The target was the dinitrogenase iron-molybdenum cofactor biosynthesis protein from Campylobacterales.

Target sequence: MIAIPLDTTESIKISKLYGNAPYFALLDPENGEVTTIENLECGNGPKSATFLNRLDVKGTLFYHMGEGVYNAFDKVGIDVFSVEKQELTLGEIAEVTERNGFVKLNSSNYKDLLDPGTNTASCQCGCEE

Starting minibinder sequence: GPPPPPYDDPGSREEYERLVREGVPPGEVRFYLRNVRRNPRLRRDFARLLRRFRRARRAARAAA

This is the structural model for those sequences.
């Protein structure tokens, strides 16, 4: 299973949020089927790693991700892949995943691929009011 | 792109071929057949996506 953050239950495009994304799409790379689930750790970015690990998720994709969240995924052994700031649909993601086309983050490249200027300090849940 | 997935029923294969002829990328057609037909929640966003591809194809044909 590969986890992809979503803004709504109806979304077919990757969210620009990660830790504050309210949903995940779980993509089965063997058959291309997607199931949408609630992010029970929304607002707690690093805890998303433990949450997804309990669901036996093996990989995840991000548009924006903070270093703390990446470190949490690295710690539990979930592979982290970058969409390199492309606004991809789930169909596009499934195609690229099938051919292993996303760049996997590792100790050599993670600082270049993470978005250190992300507005992760800009809390959407706390900032809406 | 890669060949279409093996959908054995004639209706699914016919729909795949129609959508590709309408300008929908094969990967998006596969996503539709696997997910969108069975998940009504996804239809609105996918319909918007289809309209974008159809407009792009019409523009390309008009330019040719």

All structures and effects on binding described here came from computation rather than measurement, and are at best plausible estimates.

## Candidate 1: P3Y and F53Y

The substitutions P3Y, in the binder's N-terminal loop, and F53Y, in helix 3, improved predicted binding over the starting design. P3 had made no lasting contact, whereas Y3 lay against target N31 and E98 and formed a hydrogen bond with the backbone of target A94. Its neighbour P2 also settled against target E98. Y53 only grazed target E92, where F53 had no stable partner.

Tyrosine offers a broad ring and a hydroxyl with a reach that proline lacks, so Y3 seemed the likelier contributor, although neither substitution was tested alone. Both were carried forward.

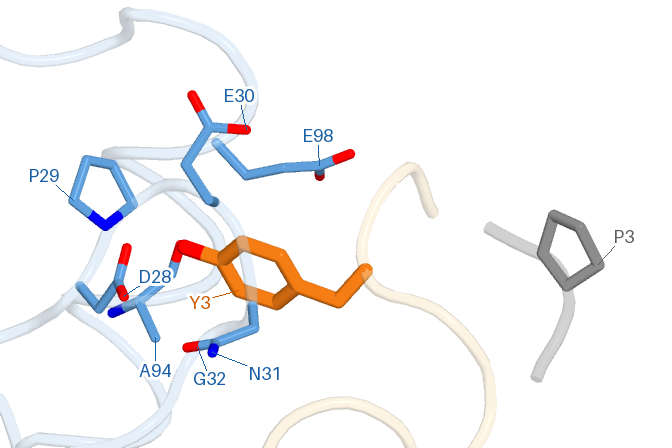
P3Y near target N31, A94 and E98, with the old binder overlaid on the new pose, the old side chain in gray, the new one in orange and target residues in blue. Each close-up shows one of several predicted models, with close polar atoms joined by dashes; a bond that most other predictions lack is treated as absent in the text.

## Candidate 2: Y3F, R30T and F31Y

Combining Y3F with R30T and F31Y in helix 2 sent computed binding sharply down. The binder could not be placed reliably, leaving only the old contacts as evidence. Binder R30 had formed a salt bridge with target E95, and F31 had rested on a nonpolar patch of target I12, L90 and G91. Threonine removed the charge, F31Y added a polar group, and Y3F deleted a hydroxyl. Any of these could have mattered.

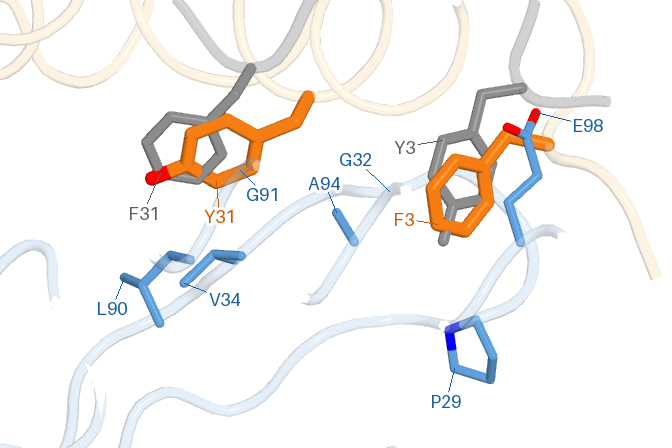
Y3F and F31Y, with target residues including V34, L90, G91, A94 and E98.

## Candidate 3: Y3P, R30E and R41T

With Y3P, R30E and the helix 3 substitution R41T, predicted binding was greatly reduced. No trustworthy pose emerged. Proline took away the aromatic ring that had lain on target N31 and E98, while glutamate put a negative charge where arginine had paired with target E95, plausibly turning attraction into repulsion. Binder R41 had only brushed target T9 and E10.

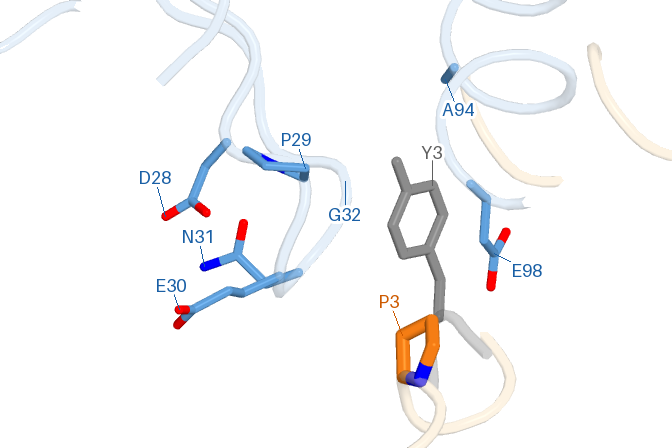
Y3P beside target D28 to G32, A94 and E98.

## Candidate 4: Y3P, D45A and F46Y

Together with D45A and F46Y in helix 3, Y3P was predicted to diminish binding. A45 and Y46 both stayed against target I12, as their predecessors had, and Y46 added a hydrogen bond to the backbone of target G91. However, position 3 let go of the target, and the salt bridges from binder R30 to target E95 and from binder R38 to target E33 disappeared. These losses probably outweighed the new bond.

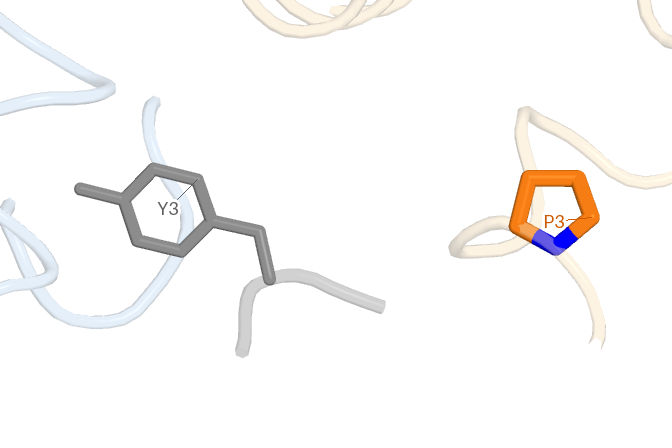
Y3P with the old binder overlaid on the new pose and no target residue near enough to draw.

## Candidate 5: Y3F, R30K and L42I

After Y3F, R30K and the helix 3 substitution L42I, computed binding went down. The binder shifted, and F3 held none of the contacts of Y3, suggesting that the hydroxyl had helped to anchor the loop. K30 kept a positive charge but paired with target E98 instead of E95. Where L42 had leaned on target E10 and I12, I42 scarcely reached target I12 and V34. Even conservative substitutions could thus add up to a rearranged interface.

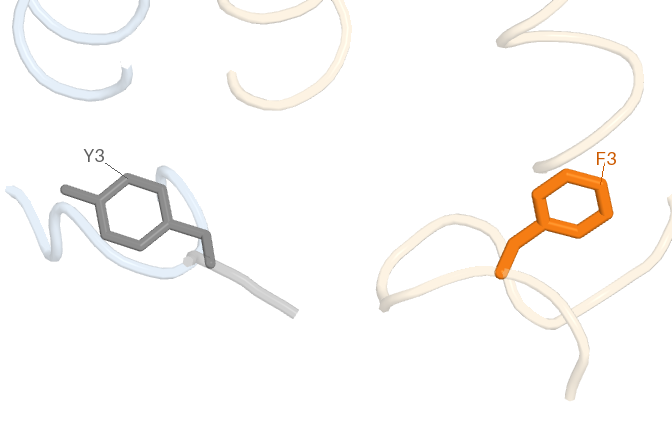
Y3F with the old binder superimposed on the new pose and no target residue within drawing range.

## Candidate 6: E17D and F46Y

Pairing E17D in helix 1 with F46Y reduced predicted binding. Position 17 had no persistent target contact before or after. The pose moved, and Y46 lost the contact that F46 had made with target I12. Binder E28 gave up its hydrogen bond to target T89, and binder R30 switched from target E95 to E98. The contacts did not reveal which substitution caused the movement.

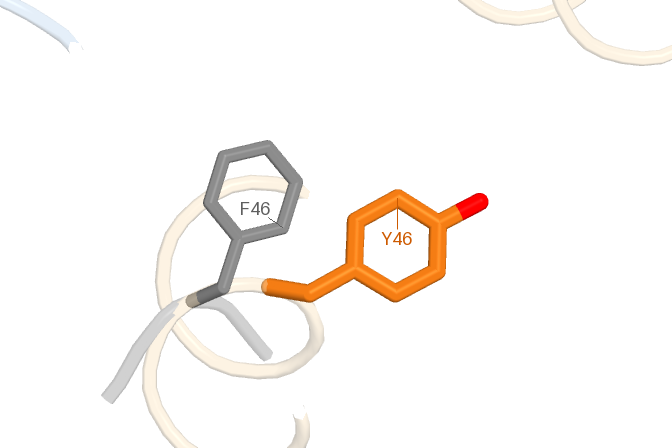
F46Y with the old binder laid over the new pose and no target residue close enough to show.

## Candidate 7: G27I, R30W and Y53W

G27I and R30W in helix 2, along with Y53W, were predicted to diminish binding severely. The resulting pose was too uncertain to interpret. Binder G27 had sat just within reach of target G91 and E95, where a branched side chain may not have fitted, and tryptophan could not replace the salt bridge of R30. Y53 had little contact to lose.

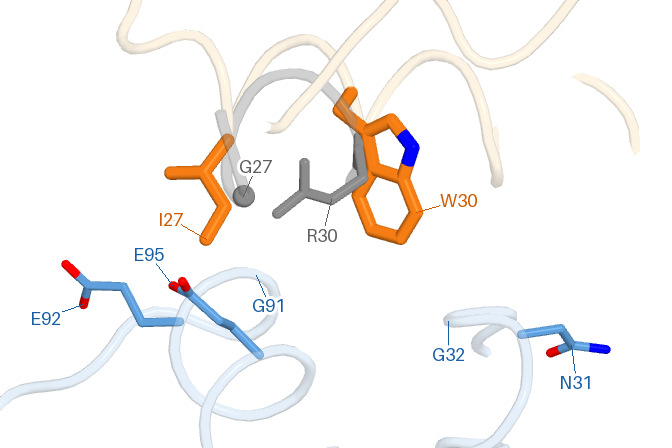
G27I and R30W near target N31, G32, G91, E92 and E95.

## Candidate 8: Y3P, N35T and D45L

Y3P, N35T and D45L led to a large drop in computed binding, and no dependable pose remained. N35, in binder helix 2, had hydrogen-bonded to the backbone of target G32 and V34. An asparagine amide can both donate and accept hydrogen bonds, which suits an exposed strand backbone, and the shorter threonine probably could not do the same job. Losing Y3 and changing D45 beside target I12 may also have contributed.

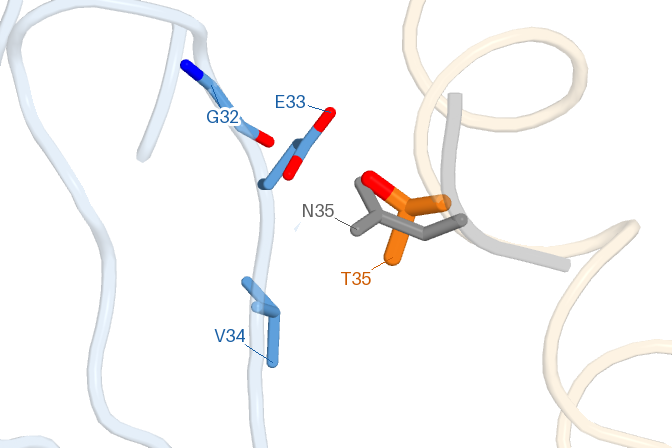
N35T beside target G32, E33 and V34, with the variant overlaid on the earlier design's pose.

## Candidate 9: F31Y, R41K and D45S

F31Y, R41K and D45S left predicted binding much reduced. Y31 remained on target L90 and G91 but exchanged I12 for V34. S45 also left target I12, bonding instead to the backbone of target E10, a residue that K41 now rested against. Elsewhere, binder L42 lost target I12 and binder R38 lost its salt bridge to target E33. Uncovering a hydrophobic side chain and breaking a charge pair may have cost more than the new contacts returned.

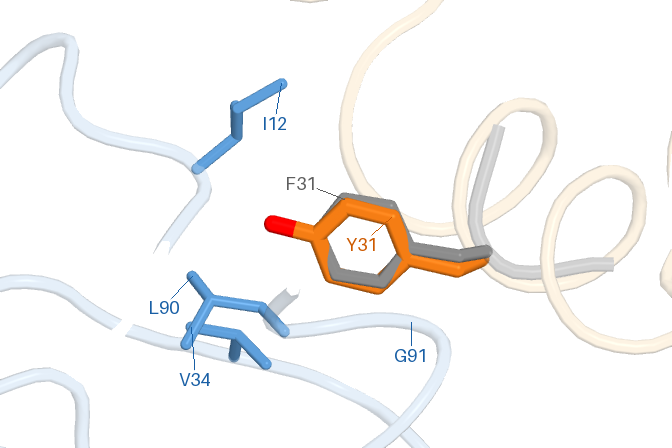
F31Y among target I12, V34, L90 and G91.

## Candidate 10: Y3P, E28D and N35V

When Y3P was joined by E28D and N35V in helix 2, computed binding fell steeply. The new contacts could not be assigned with confidence. Valine had no polar group to reproduce the backbone hydrogen bonds of N35, and aspartate may have been too short to reach target T89 as E28 had. The tyrosine at position 3 was also missing again.

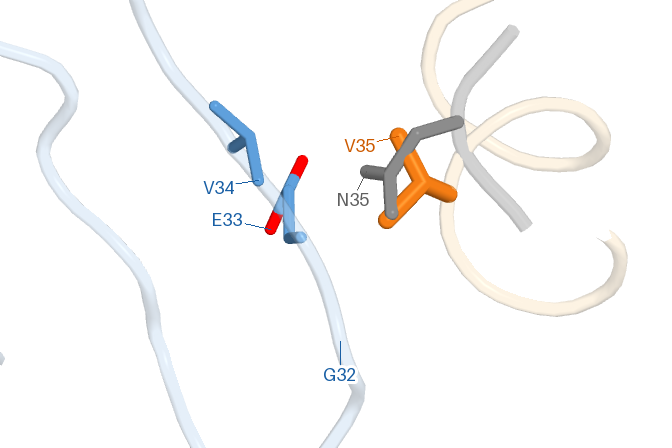
N35V next to target G32, E33 and V34.

## Candidate 11: G27P and R38G

Two helix 2 substitutions, G27P and R38G, strongly reduced predicted binding and left the binder's placement unresolved. Glycine removed the side chain that had paired with target E33, and it also tends to loosen helices. Proline might have crowded the close approach of position 27 to target G91 and E95.

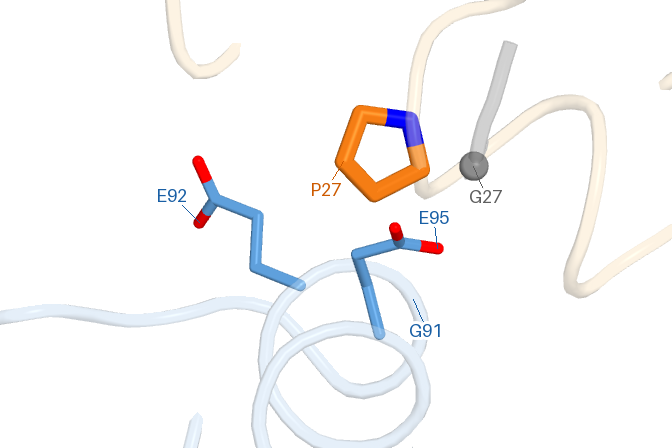
G27P near target G91, E92 and E95.

## Candidate 12: E28D, R30Q and F31I

E28D, R30Q and F31I were predicted to diminish binding greatly. Without a reliable pose, the explanation rested on what was removed. The side chain bonded to target T89 became shorter, the partner of target E95 lost its charge, and the flat ring over target L90 and G91 gave way to a smaller, branched group. Isoleucine is hydrophobic too, but may have fitted that surface less well.

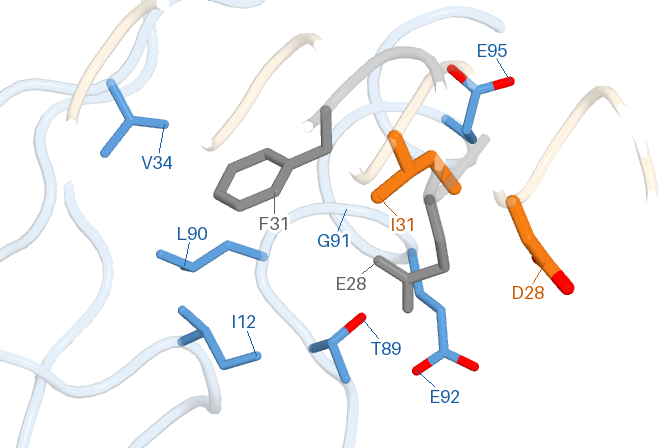
F31I and E28D near target I12, T89, L90 and G91, with the variant overlaid on the earlier design's pose.

## Candidate 13: P2H, G27K and R41Y

The loop substitution P2H, combined with G27K and R41Y, brought computed binding far down. No convincing arrangement of the complex was found. Binder P2 had rested on target E98, while G27 and R41 had made only glancing contacts. Lysine might seem suited to nearby target E95, but a lack of room at position 27 would be consistent with this result and with the isoleucine and proline candidates.

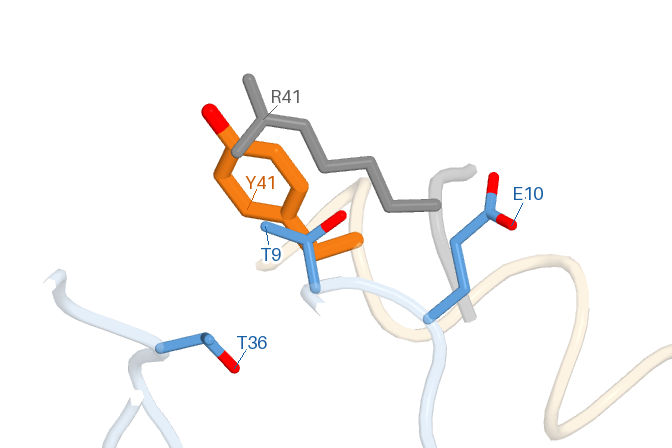
R41Y near target T9, E10 and T36.

## Candidate 14: P2R and R30Y

With P2R and R30Y in place, predicted binding was heavily reduced. Despite its positive charge, R2 did not hold on to target E98 as P2 had. Y30 lay against target N31 and bonded to its backbone, in place of the salt bridge to target E95. As the pose shifted, binder E28 lost its hydrogen bond to target T89 and binder L42 left target E10 and I12. The new contacts apparently did not compensate.

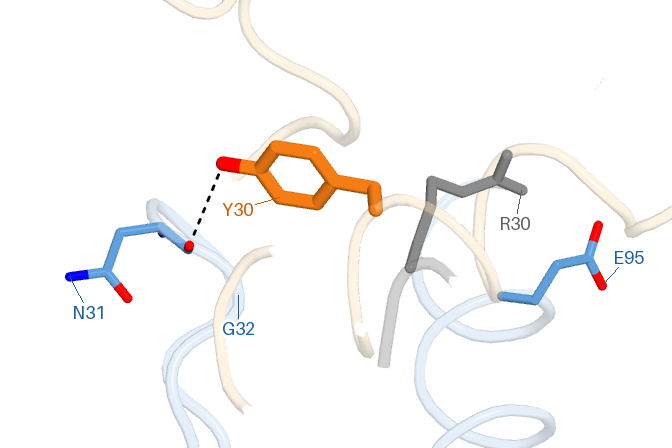
R30Y with target N31, G32 and E95.

## Candidate 15: D9E, F46Y and L50F

D9E in the loop, with F46Y and L50F in helix 3, was predicted to boost binding over candidate 1, until then the best design so far. Y46 kept the contact of F46 with target I12 and added a hydrogen bond to the backbone of target G91. Binder E28, F31 and R34 gained packing against target T89, A94 and E33, respectively, while binder L42 left target E10 and I12 and binder L49 left target T89.

Positions 9 and 50 had no stable target contact before or after. Since F46Y had also appeared in two candidates with reduced predicted binding, any benefit seemed to depend on its surroundings. F50 might have helped to position helix 3, but the contacts did not establish this. All three substitutions were carried forward.

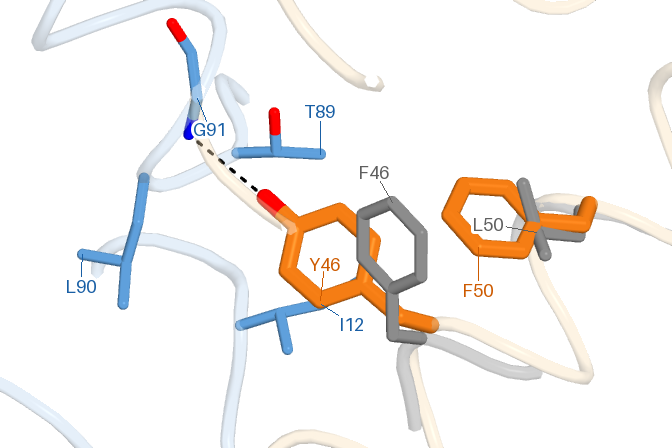
F46Y and L50F with target I12, T89, L90 and G91.

## Candidate 16: Y7F, S12A and D45E

When Y7F in the loop, S12A in helix 1 and D45E in helix 3 were added to candidate 15, computed binding went up. D45 had touched target I12, and the longer E45 lay against both I12 and E10 of the target. Binder P4 also gained contact with target N31, and binder R41 with target T9.

Glutamate's extra methylene may have improved packing despite the like charge of target E10. Binder positions 7 and 12 stayed out of steady contact, though alanine could have stabilized helix 1. The individual effects were not separated, and all three substitutions were kept.

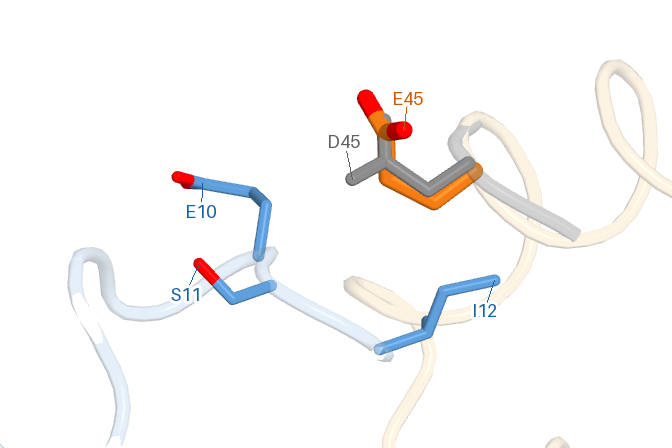
D45E beside target E10, S11 and I12.

## The resulting design

Candidate 16 was the best design overall, with predicted binding greatly improved over the start and a confidently modelled interface. It carried P3Y, Y7F, D9E, S12A, D45E, F46Y, L50F and F53Y.

Final sequence: GPYPPPFDEPGAREEYERLVREGVPPGEVRFYLRNVRRNPRLRREYARLFRRYRRARRAARAAA

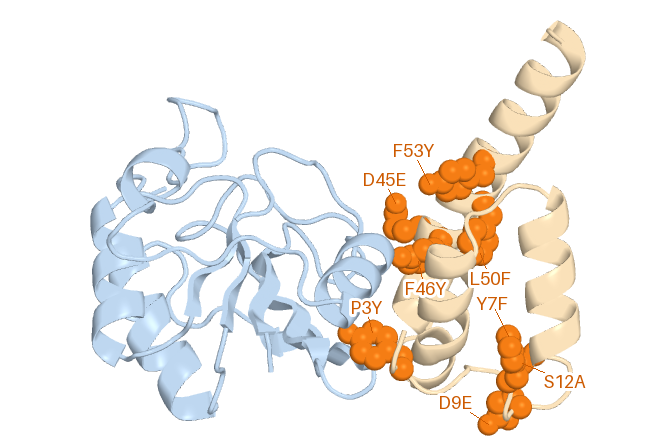
The whole final complex, with the target in pale blue, the binder in pale orange and side chains that differ from the start as orange spheres.

## What the target wanted from a binder

Because substitutions always came in groups, the preferences at single positions remained inferences. In helix 2, the predictions favored phenylalanine at 31 over target V34, L90, G91 and A94, asparagine at 35 to bond with the backbone of target G32 and V34, and glutamate at 28 to reach target T89. Arginines at 30 and 38 matched the acidic target residues E95 and E33, while binder R34 and the nearby loop residue N39, never varied, supplied further hydrogen bonds to the target backbone.

Around this helix, the predictions favored tyrosines that combined packing with a backbone hydrogen bond: Y3 to target A94 and, in a suitable setting, Y46 to target G91. Binder E45, Y46 and L49 provided the length and nonpolar surface to cover target I12. The predictions disfavored candidates that replaced Y3, R30, F31, N35 or R38, shortened E28, or put anything larger than glycine at position 27.